# Side-chain replacements in a minibinder against ribosome hibernation promoting factor

Target, from *Porphyromonas cangingivalis*: MKLRVQHTNFEATEKLIQYTEKKVGKLEKFYADIINAEVLLSVEKPETNHNKSAKITLVVKDDNLFAEKVADTFEEAVNQACEALEKQLDKYKDKVRGK

Starting binder, 88 residues: SISPRVRREILRFLYYIRRMLERADPEDLQDLFEVAVDSAKQVARRMSPADRRVLLRVIAEAEAAAARGPEALRRVAERLIREYEAMQ

Modelled complex:
């Protein structure tokens, strides 16, 4: 799986990037045939709370799976987005493998 | 006395730890704690020497408590929250 983490509107720390790569990378253990993962971490409406966004796109053979979560921290947003994608991967696996 | 900025950042760090201990999967706790420490140290590097010293001391207390386990970390975080919430 080819994994890219990008960030905008804030200064990401090395540990945040490493955590994001580790959590998103675990999706490959859930479904080994993920081709690409693209992650965008951003701050939305900087004057507000609950403004840490994680947008994650997974490219699989016959589909693009997408989740966006906003939370108090990027770690929470990433974790919630990964949980949403696990559910989507379950449905996709059922679709392509005939459950 | 401490600056309002350093007080705010101390509480942000401690509230994160409390929420982490309440909500995170146990297998993620070490990674999430390291993210919090890294973020707080990044903030500290941009502070005045006086504010930096205060924030780094709070981080060190949390690190020492984490080495004793999540319950020790919870107790230290809750004590420090009460302490810093009471300040002006």
């Amino acid at each position: 799986m080819k994994l890219r983490v990008q960030h905008t509107n804030f200064e990401a720390t090395e540990k945040l990037i490493q955590y994001t790569e580790k959590k998103v990378g675990k999706l490959e253990k859930f479904y080994a045939d993920i081709i690409n993962a693209e992650v965008l971490l951003s701050v939305e409406k900087p004057e507000t709370n609950h403004n840490k966004s994680a947008k994650i796109t997974l490219v699989v053979k016959d589909d693009n799976l997408f989740a966006e979560k906003v939370a108090d921290t990027f770690e929470e947003a990433v974790n919630q987005a990964c949980e949403a994608l696990e559910k989507q991967l379950d449905k996709y696996k059922d679709k392509v493998r005939g459950k | 006395s401490i600056s309002p900025r350093v007080r705010r950042e101390i509480l942000r760090f401690l509230y994160y730890i409390r929420r982490m201990l309440e909500r995170a999967d146990p297998e993620d706790l070490q990674d999430l704690f390291e993210v919090a420490v890294d973020s707080a140290k990044q903030v500290a590097r941009r502070m005045s020497p006086a504010d930096r010293r205060v924030l780094l001391r709070v981080i060190a207390e949390a690190e020492a408590a984490a080495a004793r386990g999540p319950e020790a970390l919870r107790r230290v975080a809750e004590r420090l929250i009460r302490e810093y919430e009471a300040m002006q």

The target site combines helical residues (Lys15, Leu16, Tyr19, Lys22, Lys23, Lys26, Glu75, Glu76 and Asn79), loop residues (Glu11, Thr13, Asp72 and Thr73) and the strand residue Lys52. Binder helix 1 faces the target's acidic patch around Glu75 and Glu76, while helix 2 crosses target Leu16, Tyr19 and the neighboring lysines.

All structures and outcomes are computed predictions, untested by experiment. Each mutant is made from and compared with the parent sequence, meaning the best design up to that point.

## 1. Leu32Phe and Glu34Ile

According to the prediction, the Leu32Phe/Glu34Ile mutant binds far worse than the parent sequence. On binder helix 2, Leu32 originally rests against target Tyr19 and Glu75, and Glu34 forms a salt bridge with target Lys15. The mutant cannot be placed reliably on the target. Aromatic bulk, the lost charge pair or both may be responsible.

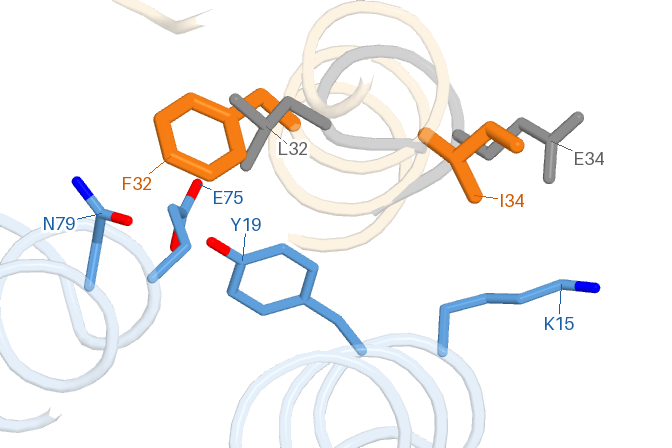
Leu32Phe and Glu34Ile, with old side chains in gray, new ones in orange, and target Lys15, Tyr19, Glu75 and Asn79 in blue. Each close-up shows one of several predicted models, with close polar atoms joined by dashes; the text goes by what most predictions agree on, which may be fewer bonds.

## 2. Leu32Phe and Glu34Arg

Introduced into the parent sequence, Leu32Phe and Glu34Arg are predicted to loosen binding greatly. Again no dependable pose emerges. Arginine could repel target Lys15, but both mutants so far share Phe32, so neither isolates the effect of position 34.

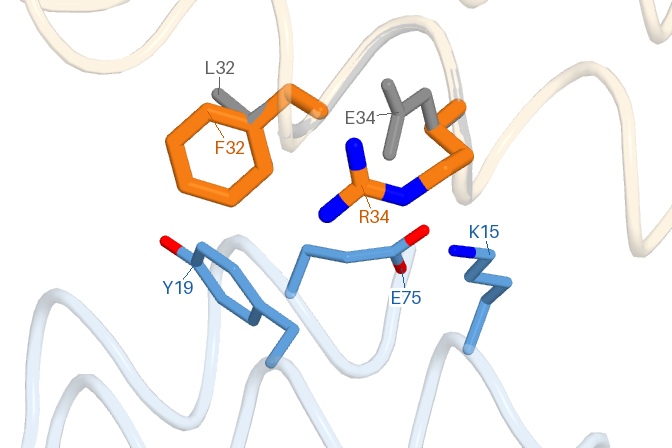
Leu32Phe and Glu34Arg, overlaid on the earlier design's pose, with target Lys15, Tyr19 and Glu75.

## 3. Arg12Leu

Modeling suggests that the binder loses affinity upon Arg12Leu. Arg12, on binder helix 1, lies near target Lys52, so removing its like charge might seem helpful. Yet the mutant's placement becomes uncertain, and the contacts do not explain the loss.

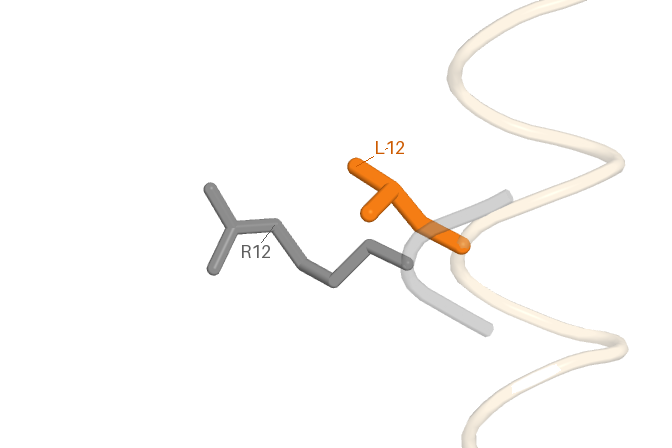
Arg12Leu, with no target residue near enough to be drawn.

## 4. Ala36Ser

For Ala36Ser, predicted binding is greatly improved relative to the parent sequence. Ala36, on binder helix 2, has no persistent target contact, whereas serine grazes target Glu75. Binder Tyr16 gains contact with target Glu76 but loses its hydrogen bond to Glu75, and binder Asp31 settles against target Tyr19. A small hydroxyl group may suit this polar edge and subtly reseat the helices, although so light a contact hardly explains the size of the gain. Ser36 is carried forward.

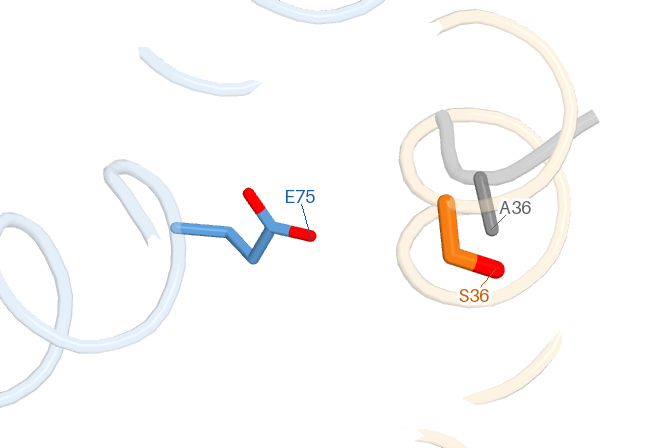
Ala36Ser beside target Glu75.

## 5. Glu34Lys

On this prediction, Glu34Lys would make binding much weaker. The replacement turns the salt-bridge partner of target Lys15 into a like charge, and no reliable pose remains. This single change suggests that charge matching matters at binder position 34.

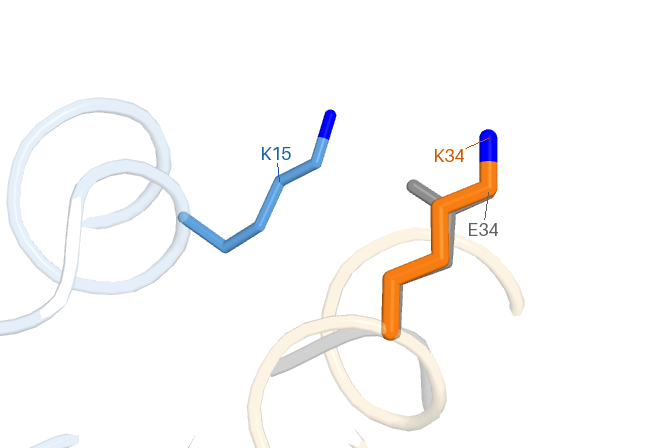
Glu34Lys with target Lys15.

## 6. Leu32Met

The Leu32Met mutant is predicted to bind better than the parent sequence. Leucine contacts target Tyr19 and Glu75, while methionine here engages only Tyr19. Binder Tyr16 regains its hydrogen bond to target Glu75, although binder Asp38 loses its bond to the target Lys15 backbone and binder Gln42 leaves target Thr13. The flexible, unbranched methionine may fit the aromatic ring more comfortably. Met32 is carried forward.

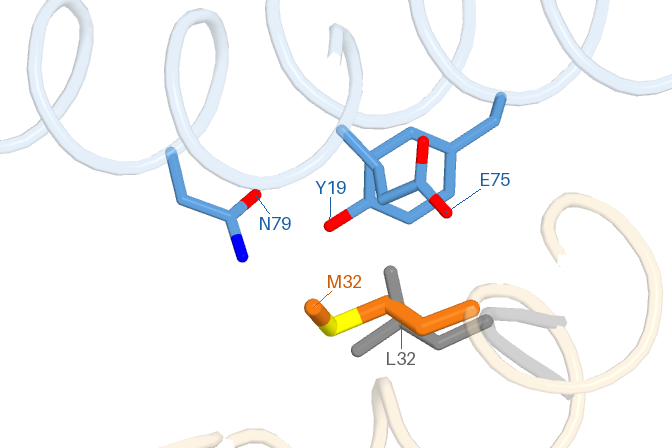
Leu32Met with target Tyr19, Glu75 and Asn79.

## 7. Arg19Tyr and Val35Asn

Built into the parent sequence, Arg19Tyr and Val35Asn sharply loosen modeled binding. Arg19, on binder helix 1, forms salt bridges with target Asp72 and Glu76, and Val35, on helix 2, nestles among target Lys15, Leu16, Tyr19 and Glu75. The mutant has no well-defined pose. Either removing the charge or burying a polar amide could account for this.

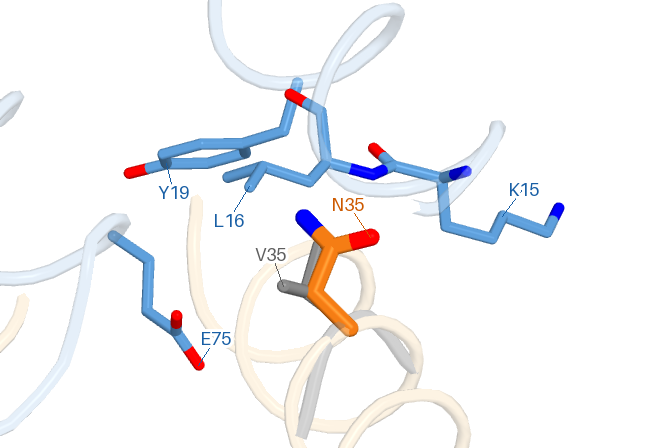
Val35Asn, overlaid on the earlier design's pose, with target Lys15, Leu16, Tyr19 and Glu75.

## 8. Val35Trp and Asp38Arg

Modeling indicates a large loss of affinity upon Val35Trp and Asp38Arg. In the parent sequence, Val35 fills the center of the interface and Asp38, one helical turn away, lies against target Thr13 and Lys15. The mutant's position on the target is unresolved. Both new side chains may be too large, and arginine also brings positive charge toward target Lys15.

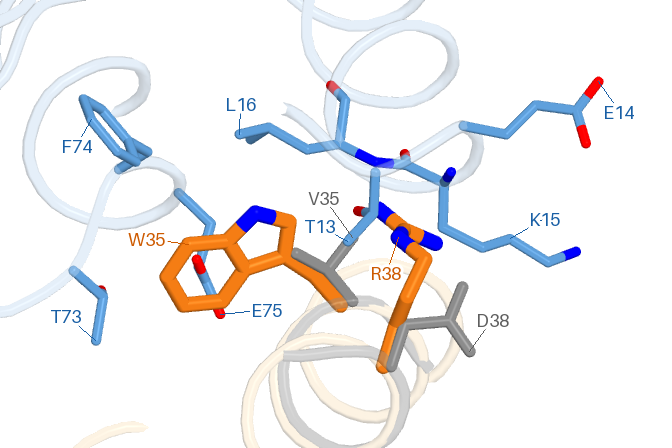
Val35Trp and Asp38Arg, overlaid on the earlier design's pose, with target Thr13, Glu14, Lys15, Leu16, Thr73, Phe74 and Glu75.

## 9. Ser36Pro

With Ser36Pro, computed binding is greatly weakened relative to the parent sequence. Serine only brushes target Glu75, yet the mutant cannot be positioned with confidence. Proline lacks a backbone amide hydrogen and probably distorts binder helix 2, which supplies most of the interface.

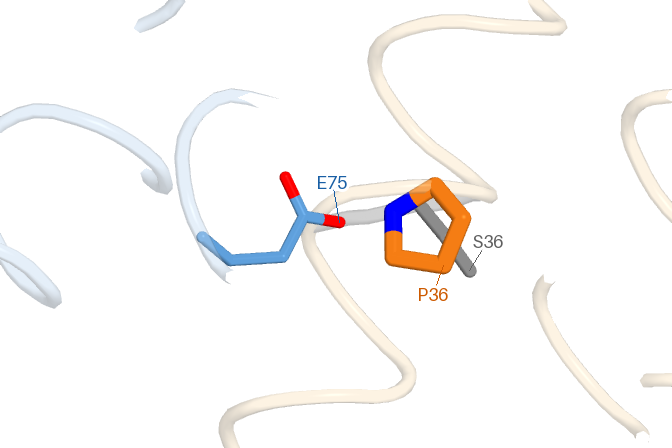
Ser36Pro, overlaid on the earlier design's pose, with target Glu75.

## 10. Arg19Asn

Arg19Asn is expected to make binding far weaker. The salt bridges to target Asp72 and Glu76 disappear, and asparagine finds no lasting contact. Binder Asp28 also loses a salt bridge with target Lys26. A short, neutral side chain appears unable to serve the acidic patch.

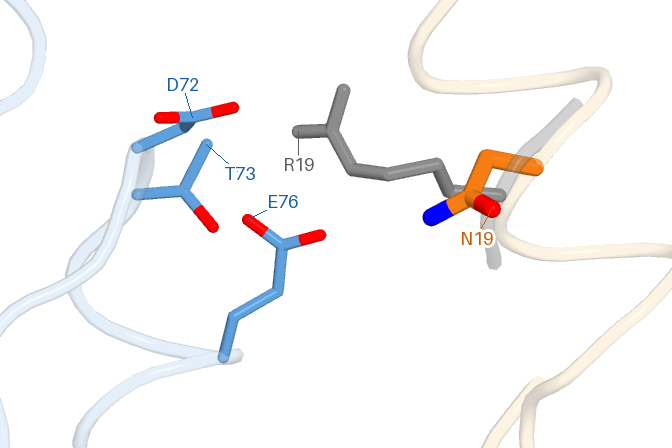
Arg19Asn with target Asp72, Thr73 and Glu76.

## 11. Met32Leu and Glu34Ser

According to the prediction, the Met32Leu/Glu34Ser mutant binds much worse than the parent sequence. Leucine again meets target Tyr19 and Glu75, while serine trades the salt bridge with target Lys15 for a glancing contact. Binder Tyr16 loses its hydrogen bond to target Glu75. Binder Asp38 gains hydrogen bonds to target Thr13 and the Lys15 backbone, and binder Gln42 returns to Thr13, but these do not compensate. Undoing the favorable Leu32Met probably contributes, and the missing charge pair may add to the loss.

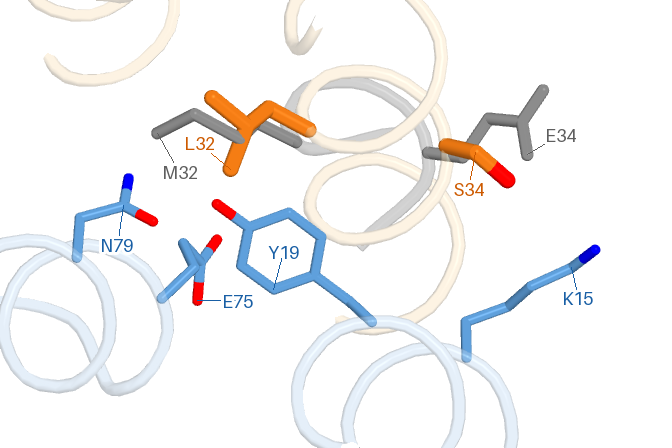
Met32Leu and Glu34Ser with target Lys15, Tyr19, Glu75 and Asn79.

## 12. Tyr16Arg and Ser39Asp

Placed in the parent sequence, Tyr16Arg and Ser39Asp loosen predicted binding. Tyr16, on binder helix 1, covers target Thr73, Glu75 and Glu76 and hydrogen-bonds to Glu75. Arginine keeps the Thr73 contact and forms a salt bridge with Glu75, but leaves Glu76. On helix 2, Asp39 hydrogen-bonds to target Thr13, where serine has no stable contact.

Elsewhere, binder Asp38 regains its bond to the target Lys15 backbone, while binder Glu27 and Asp28 lose their bridges to target Lys26. The new polar contacts may not repay these losses and that of the aromatic ring, but the two replacements cannot be judged separately.

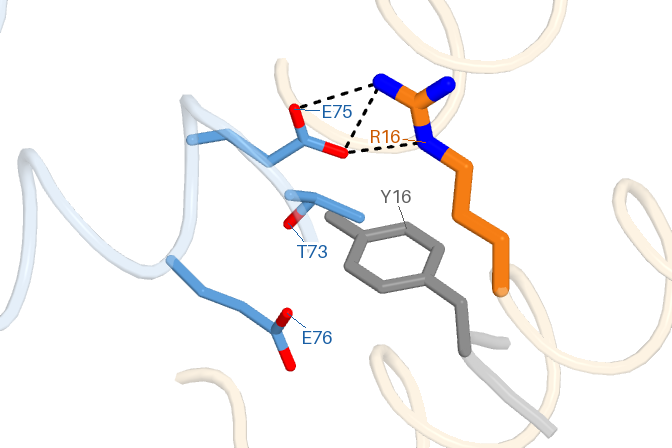
Tyr16Arg with target Thr73, Glu75 and Glu76.

## 13. Arg19His

Modeling suggests that Arg19His costs the binder much of its affinity. A hydrogen bond to target Glu76 replaces the salt bridges to Asp72 and Glu76. Binder Asp28 again parts from target Lys26, although binder Asp38 recovers its bond to the target Lys15 backbone. Histidine is shorter than arginine and mostly neutral, so this result, like that for asparagine, points to a need for reach and positive charge.

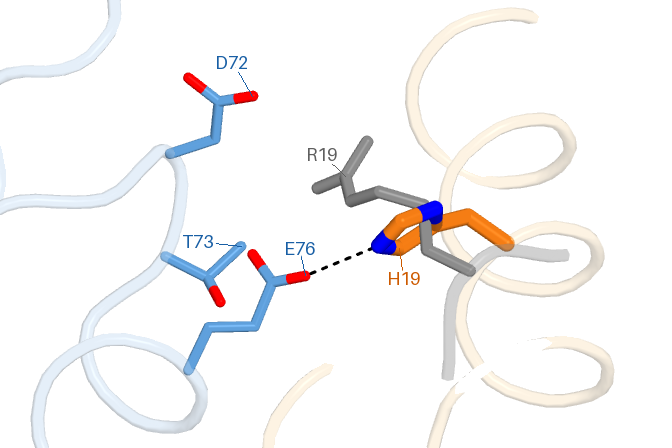
Arg19His with target Asp72, Thr73 and Glu76.

## 14. Leu14Val and Asp38Ala

For Leu14Val with Asp38Ala, predicted binding is improved relative to the parent sequence. Position 14, on binder helix 1, has no consistent target contact before or after, and Ala38 retains the contacts with target Thr13 and Lys15. Alanine favors helices and is easier to bury than a carboxylate, but Val14 could also act through the binder's own fold, so neither can take sole credit. Both are carried forward.

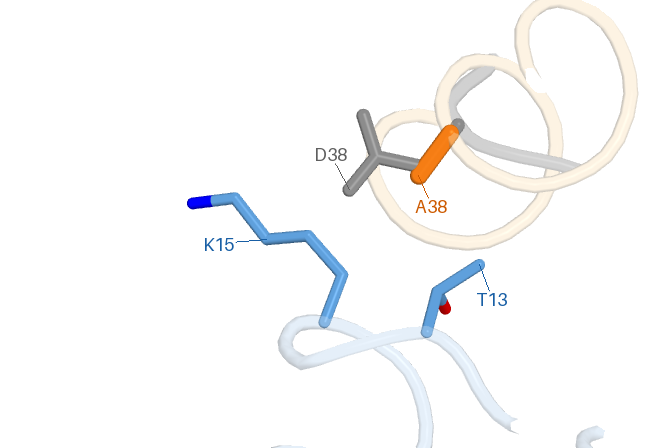
Asp38Ala with target Thr13 and Lys15.

## 15. Met32Thr

On this prediction, Met32Thr would weaken binding greatly. In the current parent sequence, Met32 lies against both target Tyr19 and Glu75, which threonine scarcely reaches. The short, branched, polar side chain probably leaves this space underfilled.

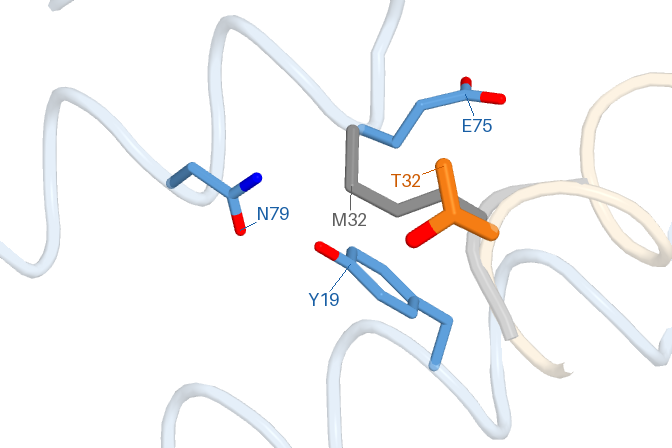
Met32Thr with target Tyr19, Glu75 and Asn79.

## 16. Ser39His

The Ser39His mutant is predicted to bind about as well as the parent sequence. Ser39 now skims target Thr13, and histidine does likewise, consistent with a peripheral position. Binder Arg12 is no longer close to target Lys52, with no evident benefit. The replacement is not kept.

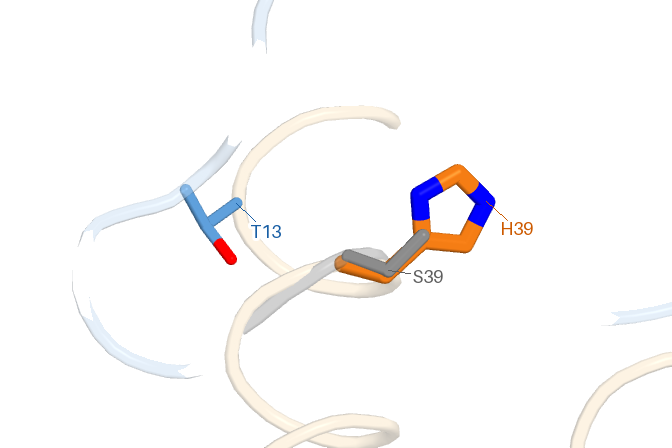
Ser39His beside target Thr13.

## The resulting design and what the target favors

The best design overall is mutant 14, which carries Leu14Val, Leu32Met, Ala36Ser and Asp38Ala. It is predicted to bind far better than the starting binder, and its interface is modeled with confidence.

Final binder: SISPRVRREILRFVYYIRRMLERADPEDLQDMFEVSVASAKQVARRMSPADRRVLLRVIAEAEAAAARGPEALRRVAERLIREYEAMQ

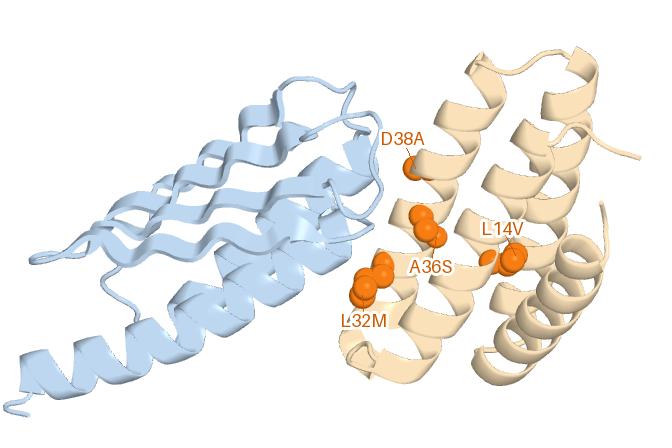
The whole final complex, with the target in pale blue, the binder in pale orange and side chains that differ from the start as orange spheres.

The predictions favor a closely fitted nonpolar center on binder helix 2: flexible Met32 against target Tyr19, and compact Val35 among target Lys15, Leu16, Tyr19 and Glu75. Small residues suit the nearby positions, with serine at 36 and alanine at 38, the latter tested only alongside Val14.

Around this center, they favor complementary polar groups. On binder helix 1, long, positive Arg19 reaches target Asp72 and Glu76, and aromatic Tyr16 hydrogen-bonds to target Glu75. On helix 2, acidic Glu34 pairs with target Lys15. Binder Glu27, Asp28, Asp31 and Arg46 pair with target Lys26, Lys23, Lys22 and Glu11, respectively, though none is tested by replacement.

Among single replacements in the binder, the predictions disfavor leucine at 12, shorter neutral residues at 19, threonine at 32, lysine at 34 and proline at 36. Paired replacements argue, less directly, against large aromatics at 32 or 35, asparagine at 35 and arginine at 16 or 38.